The target was rabbit (Oryctolagus cuniculus) 15 kDa protein A: IPRRRLRYEEVVAQALQFYNEGQQGQPLFRLLEATPPPSLNSKSRIPLNFRIKETVCIFTLDRQPGNCAFREGGEERICRGAFVRRRWVRALTLRCDRDQRRQPEFPRVTRPAGPTA

The starting nanobody, numbered sequentially along its chain, was: EVQLVESGGRLVRTGGSLRLSCAASGLTLPNYQDSWFRQAPGKEREVVADISKEGIFIWHADFVKGRFTISRDNAKNTVYLQMNSLKPEDTAVYYCARIDISGDRFDLHWGQGTQVTVSS

Structure prediction before any mutation:
Amino acid sequence: IPRRRLRYEEVVAQALQFYNEGQQGQPLFRLLEATPPPSLNSKSRIPLNFRIKETVCIFTLDRQPGNCAFREGGEERICRGAFVRRRWVRALTLRCDRDQRRQPEFPRVTRPAGPTA
Amino acid sequence: EVQLVESGGRLVRTGGSLRLSCAASGLTLPNYQDSWFRQAPGKEREVVADISKEGIFIWHADFVKGRFTISRDNAKNTVYLQMNSLKPEDTAVYYCARIDISGDRFDLHWGQGTQVTVSS
């Protein structure tokens, strides 16, 4: 099958699939949002920037991500990395970190004497 | 410089199994990916499987998915390719490569290759 030019969304989907396969026994994550890079800089290295959220499914026991509802209050993660495609090279780096700003926590207080608490 | 030495290639019958090893030595790159490639006579070299430095992100080509498994042992600085349910079309020279992904250069460091032959 001839390989056509990959769209950013296809690259993100492959990266997310890879991530979920490495999370066996953990919740399956689905894509929330993908931030595409400037198109000119994607000729050989495609920067990845996307957000994912926990679903109600477990990877090893459940269907593909499209059939899994997001978990209410589920964990969100911010993923960054790169996909490289040149001649013989296919390389993927990806790091996904918990998005602490989306967790149910109290806001930070920035007073000089600190909070009274 | 990084040096890579493949081993384990040999003649096996269809349906058989084989484990390839790739021992890395020399300069330690800050960020890299390891890959197995193969090249059959008269064909272009093609990626078989990829594994990240940490061993968490693993990718297999569709034509080997379910049959081949890439893995690594970082204590031994060694990458493996477990090959099951071998077919005659898997006959090729198998190469491991370490790819520097720290920047935009993408320097490849190749091993010498190991011959895998699958008889009918």
């Amino acid at each position: 099958i001839p390989r056509r030019r990959l769209r950013y969304e296809e690259v993100v989907a492959q990266a997310l699939q890879f991530y979920n396969e490495g999370q066996q026994g953990q919740p399956l994550f689905r894509l929330l949002e993908a931030t595409p890079p400037p198109s000119l800089n994607s000729k050989s290295r495609i920067p990845l920037n996307f957000r994912i959220k926990e679903t109600v499914c477990i990877f090893t026991l459940d269907r593909q991500p499209g059939n899994c509802a997001f978990r209410e209050g589920g964990e969100e993660r911010i993923c960054r990395g790169a996909f490289v495609r040149r001649r013989w090279v296919r390389a993927l780096t990806l790091r996904c970190d918990r998005d602490q700003r989306r967790q149910p926590e109290f806001p930070r207080v920035t007073r000089p004497a600190g909070p009274t608490a | 410089e990084v040096q890579l030495v493949e081993s384990g290639g040999r003649l096996v019958r269809t349906g058989g199994s084989l484990r390839l090893s790739c021992a890395a030595s020399g300069l330690t790159l800050p960020n890299y990916q390891d890959s197995w490639f193969r090249q059959a006579p008269g064909k272009e070299r093609e990626v078989v499987a990829d594994i990240s430095k940490e061993g968490i992100f693993i990718w297999h080509a569709d034509f080997v998915k379910g049959r081949f498994t890439i893995s690594r042992d970082n204590a031994k600085n060694t990458v493996y390719l477990q090959m099951n349910s071998l077919k005659p079309e898997d006959t090729a020279v198998y190469y491991c490569a370490r790819i520097d992904i720290s920047g935009d250069r993408f320097d490849l460091h190749w091993g010498q290759g190991t011959q895998v032959t699958v008889s009918s």

All structures and outcomes here were computed, with each effect judged from the predicted interface and nothing measured in a laboratory.

## Variant 1: F106L

The first mutation replaced the aromatic F106 in the binder's CDR3 with a smaller, aliphatic leucine. The starting design could not be placed reliably on the target, so F106 had no assignable contacts. Predicted binding was weaker, and the start remained the working design. The variant's placement was also uncertain, leaving the loss unexplained.

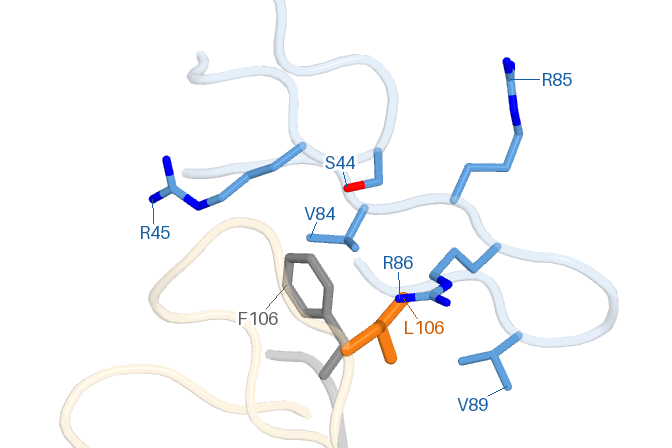
F106L near target S44, R45, V84, R85, R86 and V89, with the old side chain in gray, the new one in orange and target residues in blue. Throughout, dashed lines are the polar contacts of just the one model drawn; the text goes by what most predictions agree on, which may be fewer bonds.

## Variant 2: I56N and S102L

I56N made a CDR2 position polar, while S102L made a CDR3 position hydrophobic. Neither original residue had known partners on the target. The pair was predicted to diminish binding and was dropped. No dependable structure emerged, and the effect could not be assigned to either mutation.

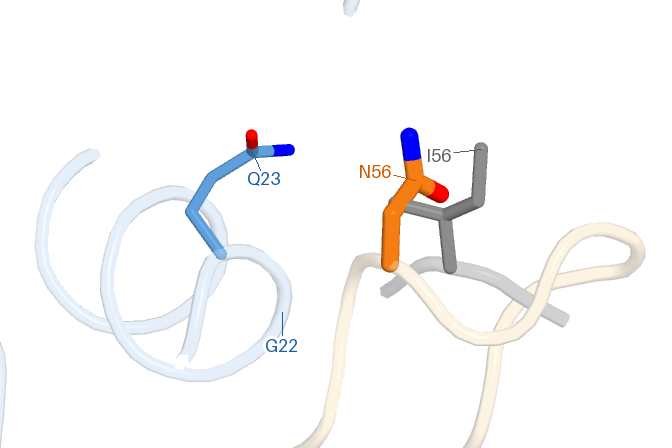
I56N beside target G22 and Q23.

## Variant 3: L108F

L108 in CDR3, whose contacts were likewise undefined, became a bulkier phenylalanine. Predicted affinity was lower, so leucine stayed. The ring may have been harder to accommodate, but the modelled complex was too uncertain to show this.

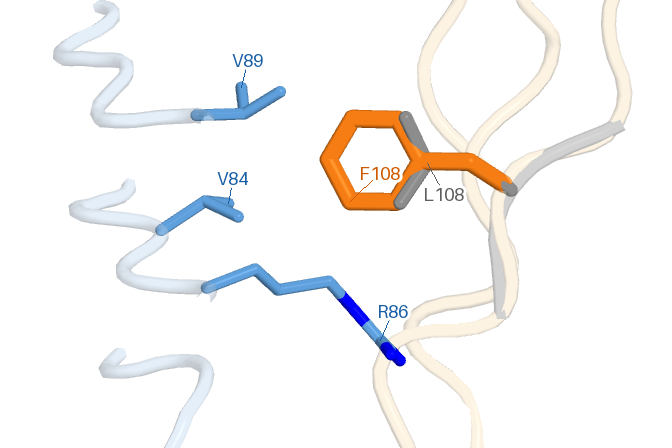
L108F near target V84, R86 and V89, with the old binder laid onto the new pose.

## Variant 4: F57L and G103P

F57L exchanged a ring for a branched chain in CDR2, and G103P restricted the backbone of CDR3. Neither old residue had a settled position against the target. This variant was predicted to bind far more tightly and became the working design.

The complex was now well defined. L57 lay against target F18 and Y19 on a helix and L92, T93 and L94 on a strand, while P103 only grazed target R45. Leucine plausibly fitted this largely hydrophobic junction better than a rigid ring, and proline may have steadied the loop, but their contributions were not separated.

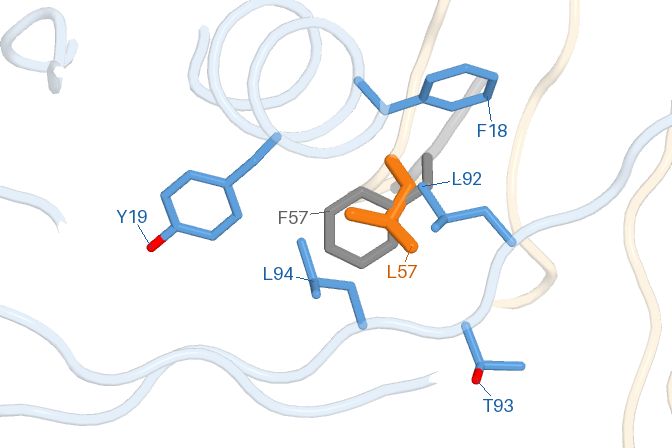
F57L among target F18, Y19, L92, T93 and L94.

## Variant 5: W59T and F106W

W59T shrank a CDR2 residue that rested on target Q17, F18 and R90. F106W enlarged a CDR3 residue that contacted target V84, R86 and V89. Predicted binding was greatly reduced, and both mutations were discarded. The binder no longer had a reliable placement. Threonine may have left the helix poorly covered, tryptophan may have crowded the strands, or both.

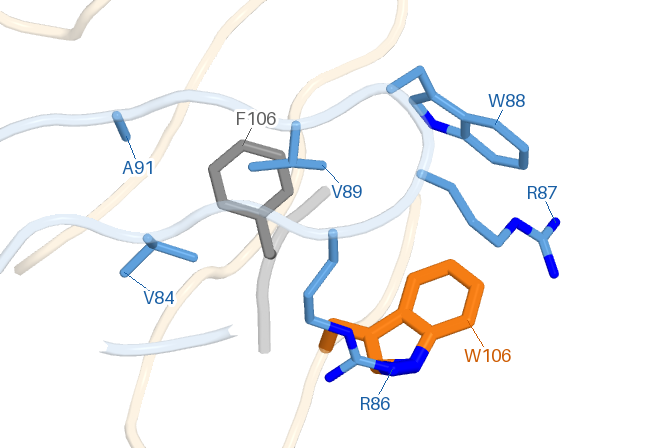
F106W with target V84, R86, R87, W88, V89 and A91.

## Variant 6: R105G

R105G removed a long, positively charged CDR3 side chain that had no consistent contact with the target. Predicted binding was slightly stronger, and G105 joined the working design.

The glycine itself just brushed target V84, but its neighbours gained contacts. Binder I99 met target A91, binder F106 reached target R85, and the backbone of binder S102 hydrogen-bonded to target R45. Glycine's flexibility may have let the loop settle closer, and losing a positive charge may have suited this arginine-rich surface.

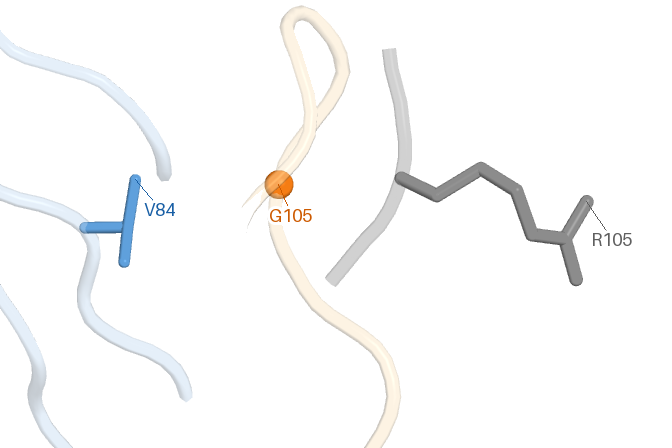
R105G beside target V84, with the old binder superimposed on the new pose.

## Variant 7: D100E and P103S

In CDR3, D100E lengthened an acidic residue with no regular target partner, and P103S replaced the proline that lightly touched target R45. Predicted binding was essentially unchanged, and neither mutation was kept.

E100 still had no lasting contact, and S103 touched target R45 just as lightly. Binder V47 met target I1, and the backbones of binder D104 and F106 formed hydrogen bonds to target S44 and R86, respectively. Extra contacts therefore did not guarantee a gain. Both mutated positions appeared peripheral, which may explain their tolerance of these replacements.

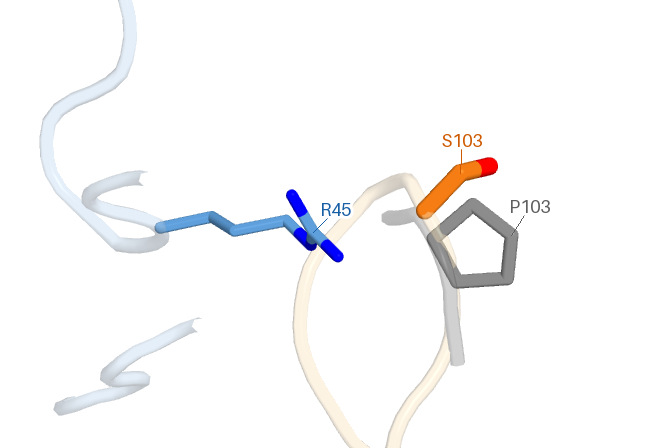
P103S next to target R45.

## Variant 8: L108P

L108, which leaned on target V89 from the end of CDR3, became proline. The variant was predicted to bind much more weakly and was set aside. No trustworthy complex remained. Proline shortens the hydrophobic reach, lacks a backbone NH and restricts backbone angles, any of which could have disturbed CDR3 in this particular sequence.

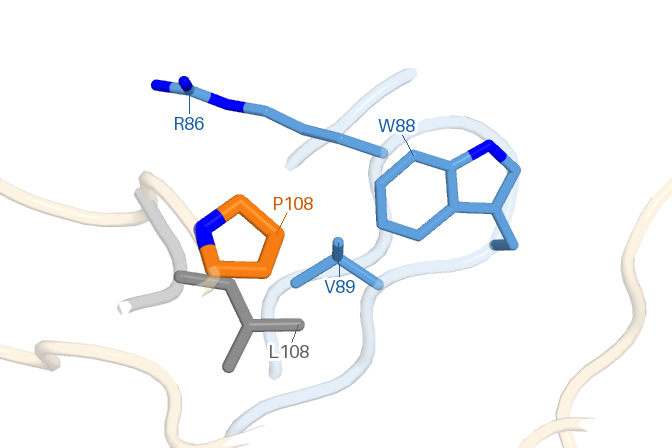
L108P with target R86, W88 and V89.

## Variant 9: L57M and P103M

Methionine replaced both L57, seated against target F18, Y19, L92, T93 and L94, and P103, at the fringe of target R45. Predicted affinity was far lower, so the working design stood.

The new contacts could not be determined. A flexible, unbranched chain may have filled the site at position 57 less well than leucine. That position seemed the likelier cause, since variant 7 had lost P103 without a net cost, although a bulky M103 could also have interfered.

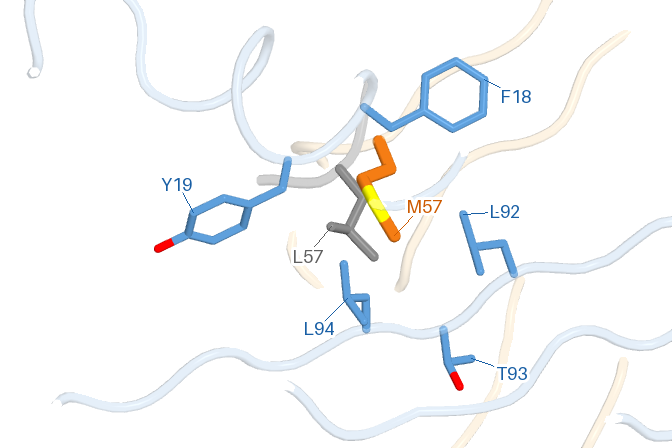
L57M surrounded by target F18, Y19, L92, T93 and L94.

## Variant 10: I56N

I56N was now made alone. In CDR2, the isoleucine had only glancing contacts with target F18, Y19, G22 and Q23. The mutation was predicted to boost binding and was carried forward.

N56 skimmed the same residues, while binder L57 lost contact with target L92 and T93, so the contacts did not explain the gain. A polar amide may simply have suited the rim of the interface. The loss in variant 2 could have reflected either S102L or the different surrounding sequence.

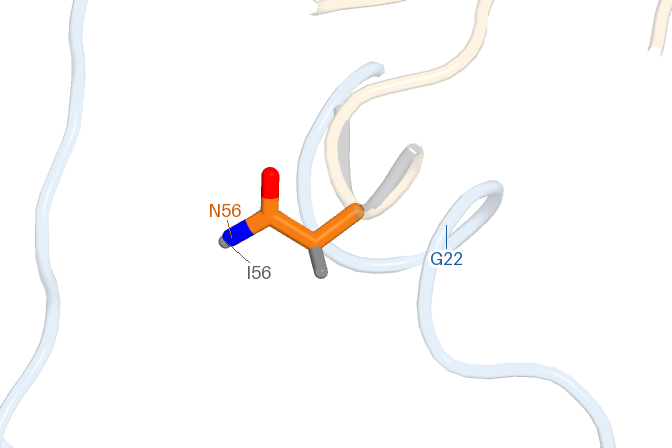
I56N next to target G22.

## Variant 11: F106L and L108P

Two CDR3 mutations were combined: F106L, where the ring contacted target V84, R86 and V89, and L108P, where leucine contacted target V89. Predicted affinity stayed about level, and the pair was not adopted.

L106 kept target V84 and R86, and P108 covered target V89. Binder W59 and the backbone of binder H60 gained hydrogen bonds to target Q17, and binder K65 formed a salt bridge with target E21. Meanwhile, binder F37 and R45 left target W88, and binder I99 left target A91. Gains at the helix may have offset those losses. Proline's cost in variant 8 apparently depended on context, perhaps on the residue at 106 or 56.

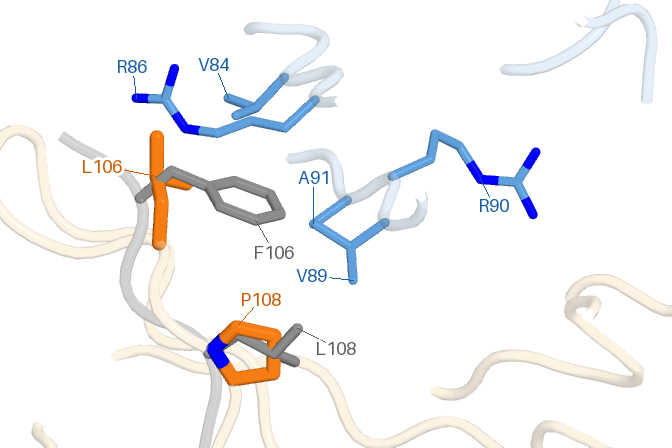
F106L and L108P with target V84, R86, V89, R90 and A91.

## Variant 12: N31D and I101L

N31D added a negative charge in CDR1, where asparagine touched target T93. I101L moved the branch point of a CDR3 side chain lying across target V84, A91, L92 and T93. There was no appreciable change in predicted binding, and the working design was retained.

D31 still met target T93, while L101 lost only target A91. Binder L57 regained target L92 and T93, but binder R45 and W110 parted from target W88. These size-preserving mutations seemed mainly to redistribute the packing.

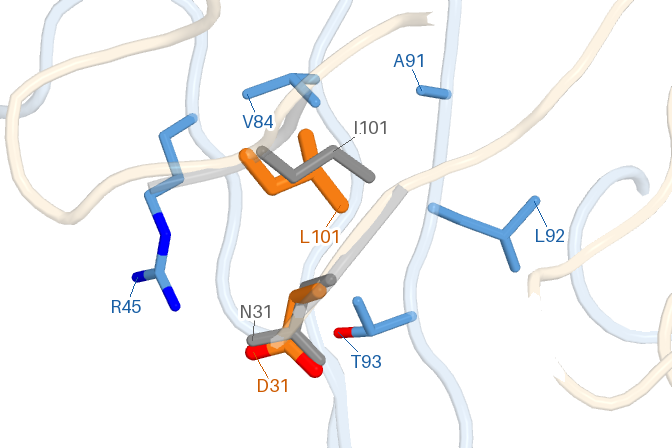
I101L and N31D with target R45, V84, A91, L92 and T93.

## Variant 13: Q33V and W59F

Q33V removed a CDR1 side chain that hydrogen-bonded to the backbone of target R90 and L92 and rested against A91. W59F reduced the ring system contacting target I1, Q17, F18 and R90. Predicted binding was far weaker, and the variant was rejected.

Its position on the target became uncertain. Valine's side chain cannot form glutamine's hydrogen bonds, and phenylalanine offers less surface than tryptophan, so either mutation could have contributed.

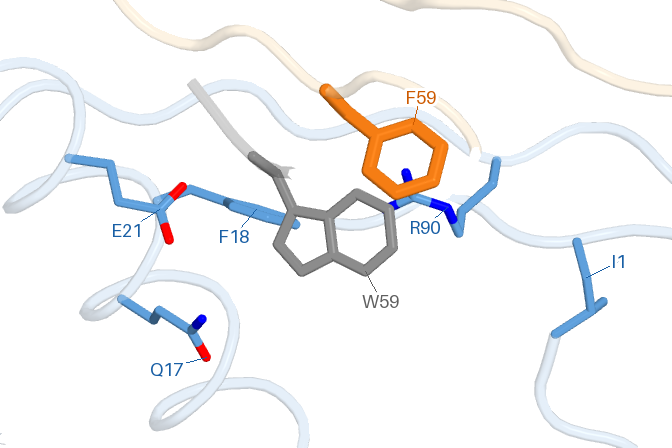
W59F with target I1, Q17, F18, E21 and R90.

## Variant 14: W59M

W59, still lying against target I1, Q17, F18 and R90, was changed on its own to methionine. Predicted binding was slightly reduced, so tryptophan stayed.

M59 preserved these contacts apart from target I1. Binder L57 picked up target L92, while binder F37 lost target V89 and binder R45 lost target W88. A long hydrophobic chain apparently did most of tryptophan's work. This cast suspicion on F106W and Q33V in variants 5 and 13, though threonine and phenylalanine were never tested alone at 59.

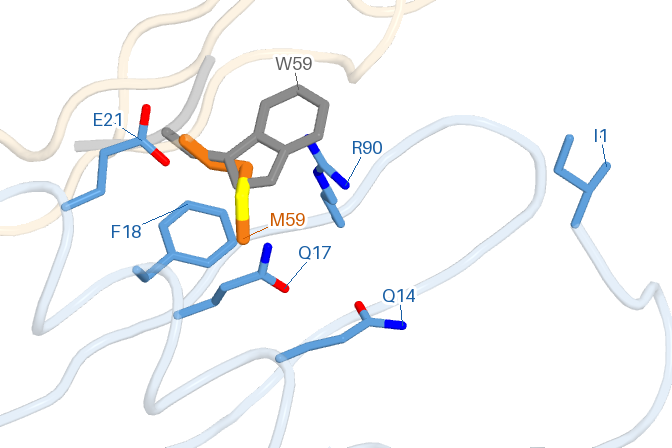
W59M with target I1, Q14, Q17, F18, E21 and R90.

## Variant 15: L57Q

L57Q put a polar amide where the CDR2 leucine nestled against target F18, Y19 and L94. Predicted affinity was much lower, and L57 was retained. The binder lost its defined placement. Burying an amide among aromatic and aliphatic side chains probably cost hydrogen bonds to water without replacing them. As a single mutation, this tied a large effect directly to position 57.

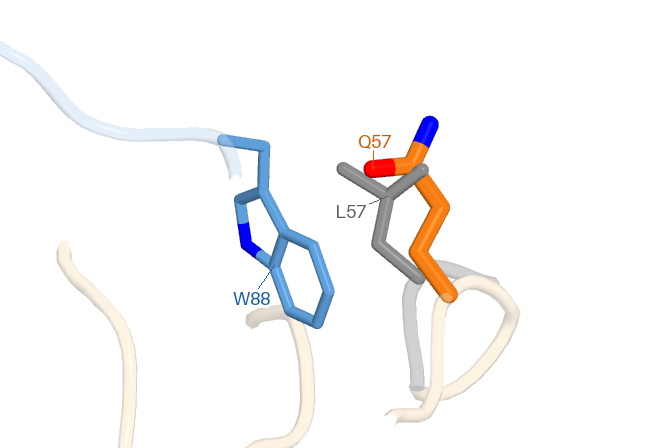
L57Q and target W88, with the old binder overlaid on the new pose.

## Variant 16: S52N and F106L

S52N enlarged a CDR2 residue with no persistent target contact, and F106L replaced the ring lying on target V84, R86 and V89. The variant was predicted to bind slightly more tightly and became the working design.

N52 found no steady partner either. L106 spread across target V84, R85, R86, V89, R90 and A91, and its backbone hydrogen-bonded to R86. As in variant 11, binder W59 and H60 gained hydrogen bonds to target Q17, and binder K65 paired with target E21. Binder Q33 lost its bond to target L92, and binder I99 and I101 lost target A91 and V84, respectively.

Leucine may have let the binder seat differently against both strands and helix. Any benefit seemed to depend on the surrounding sequence, given the loss in variant 1, and a contribution from S52N could not be excluded.

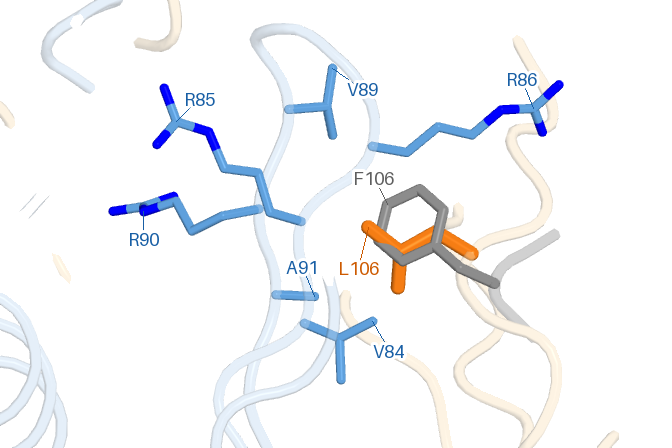
F106L against target V84, R85, R86, V89, R90 and A91.

## What the predictions favored

Variant 16 was the best design overall, with far stronger predicted binding than the start. It carried S52N, I56N, F57L, G103P, R105G and F106L.

Its sequence was: EVQLVESGGRLVRTGGSLRLSCAASGLTLPNYQDSWFRQAPGKEREVVADINKEGNLIWHADFVKGRFTISRDNAKNTVYLQMNSLKPEDTAVYYCARIDISPDGLDLHWGQGTQVTVSS

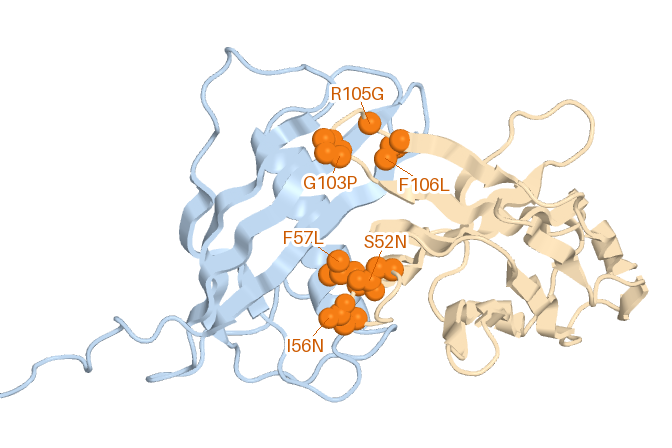
The whole final complex, with the target in pale blue, the binder in pale orange and side chains that differ from the start as orange spheres.

The predictions favored a binder that covered the target's helix and neighbouring strands with closely fitting hydrophobic side chains. The clearest preference was for leucine at binder position 57, against target F18, Y19 and L94. Position 59 suited a large hydrophobic residue over target Q17 and F18, with tryptophan slightly ahead of methionine. Aliphatic binder residues I99, I101, L106 and L108 covered the strands, while framework F37, R45 and W110 surrounded target W88.

Polar contacts completed the modelled interface, although none was tested alone. Binder Q33 hydrogen-bonded to the backbone of target R90, and binder I58 and H60 used their own backbones to bond to the helix. Binder D50, E44 and K65 formed salt bridges with target R90, R3 and E21, respectively. At the rim, the predictions preferred asparagine at binder position 56 and, slightly, glycine at 105.

They argued against polar glutamine at binder position 57, and against proline at 108 unless the surrounding sequence accommodated it. L57M, Q33V and F106W also warranted caution, though each was seen only alongside another mutation.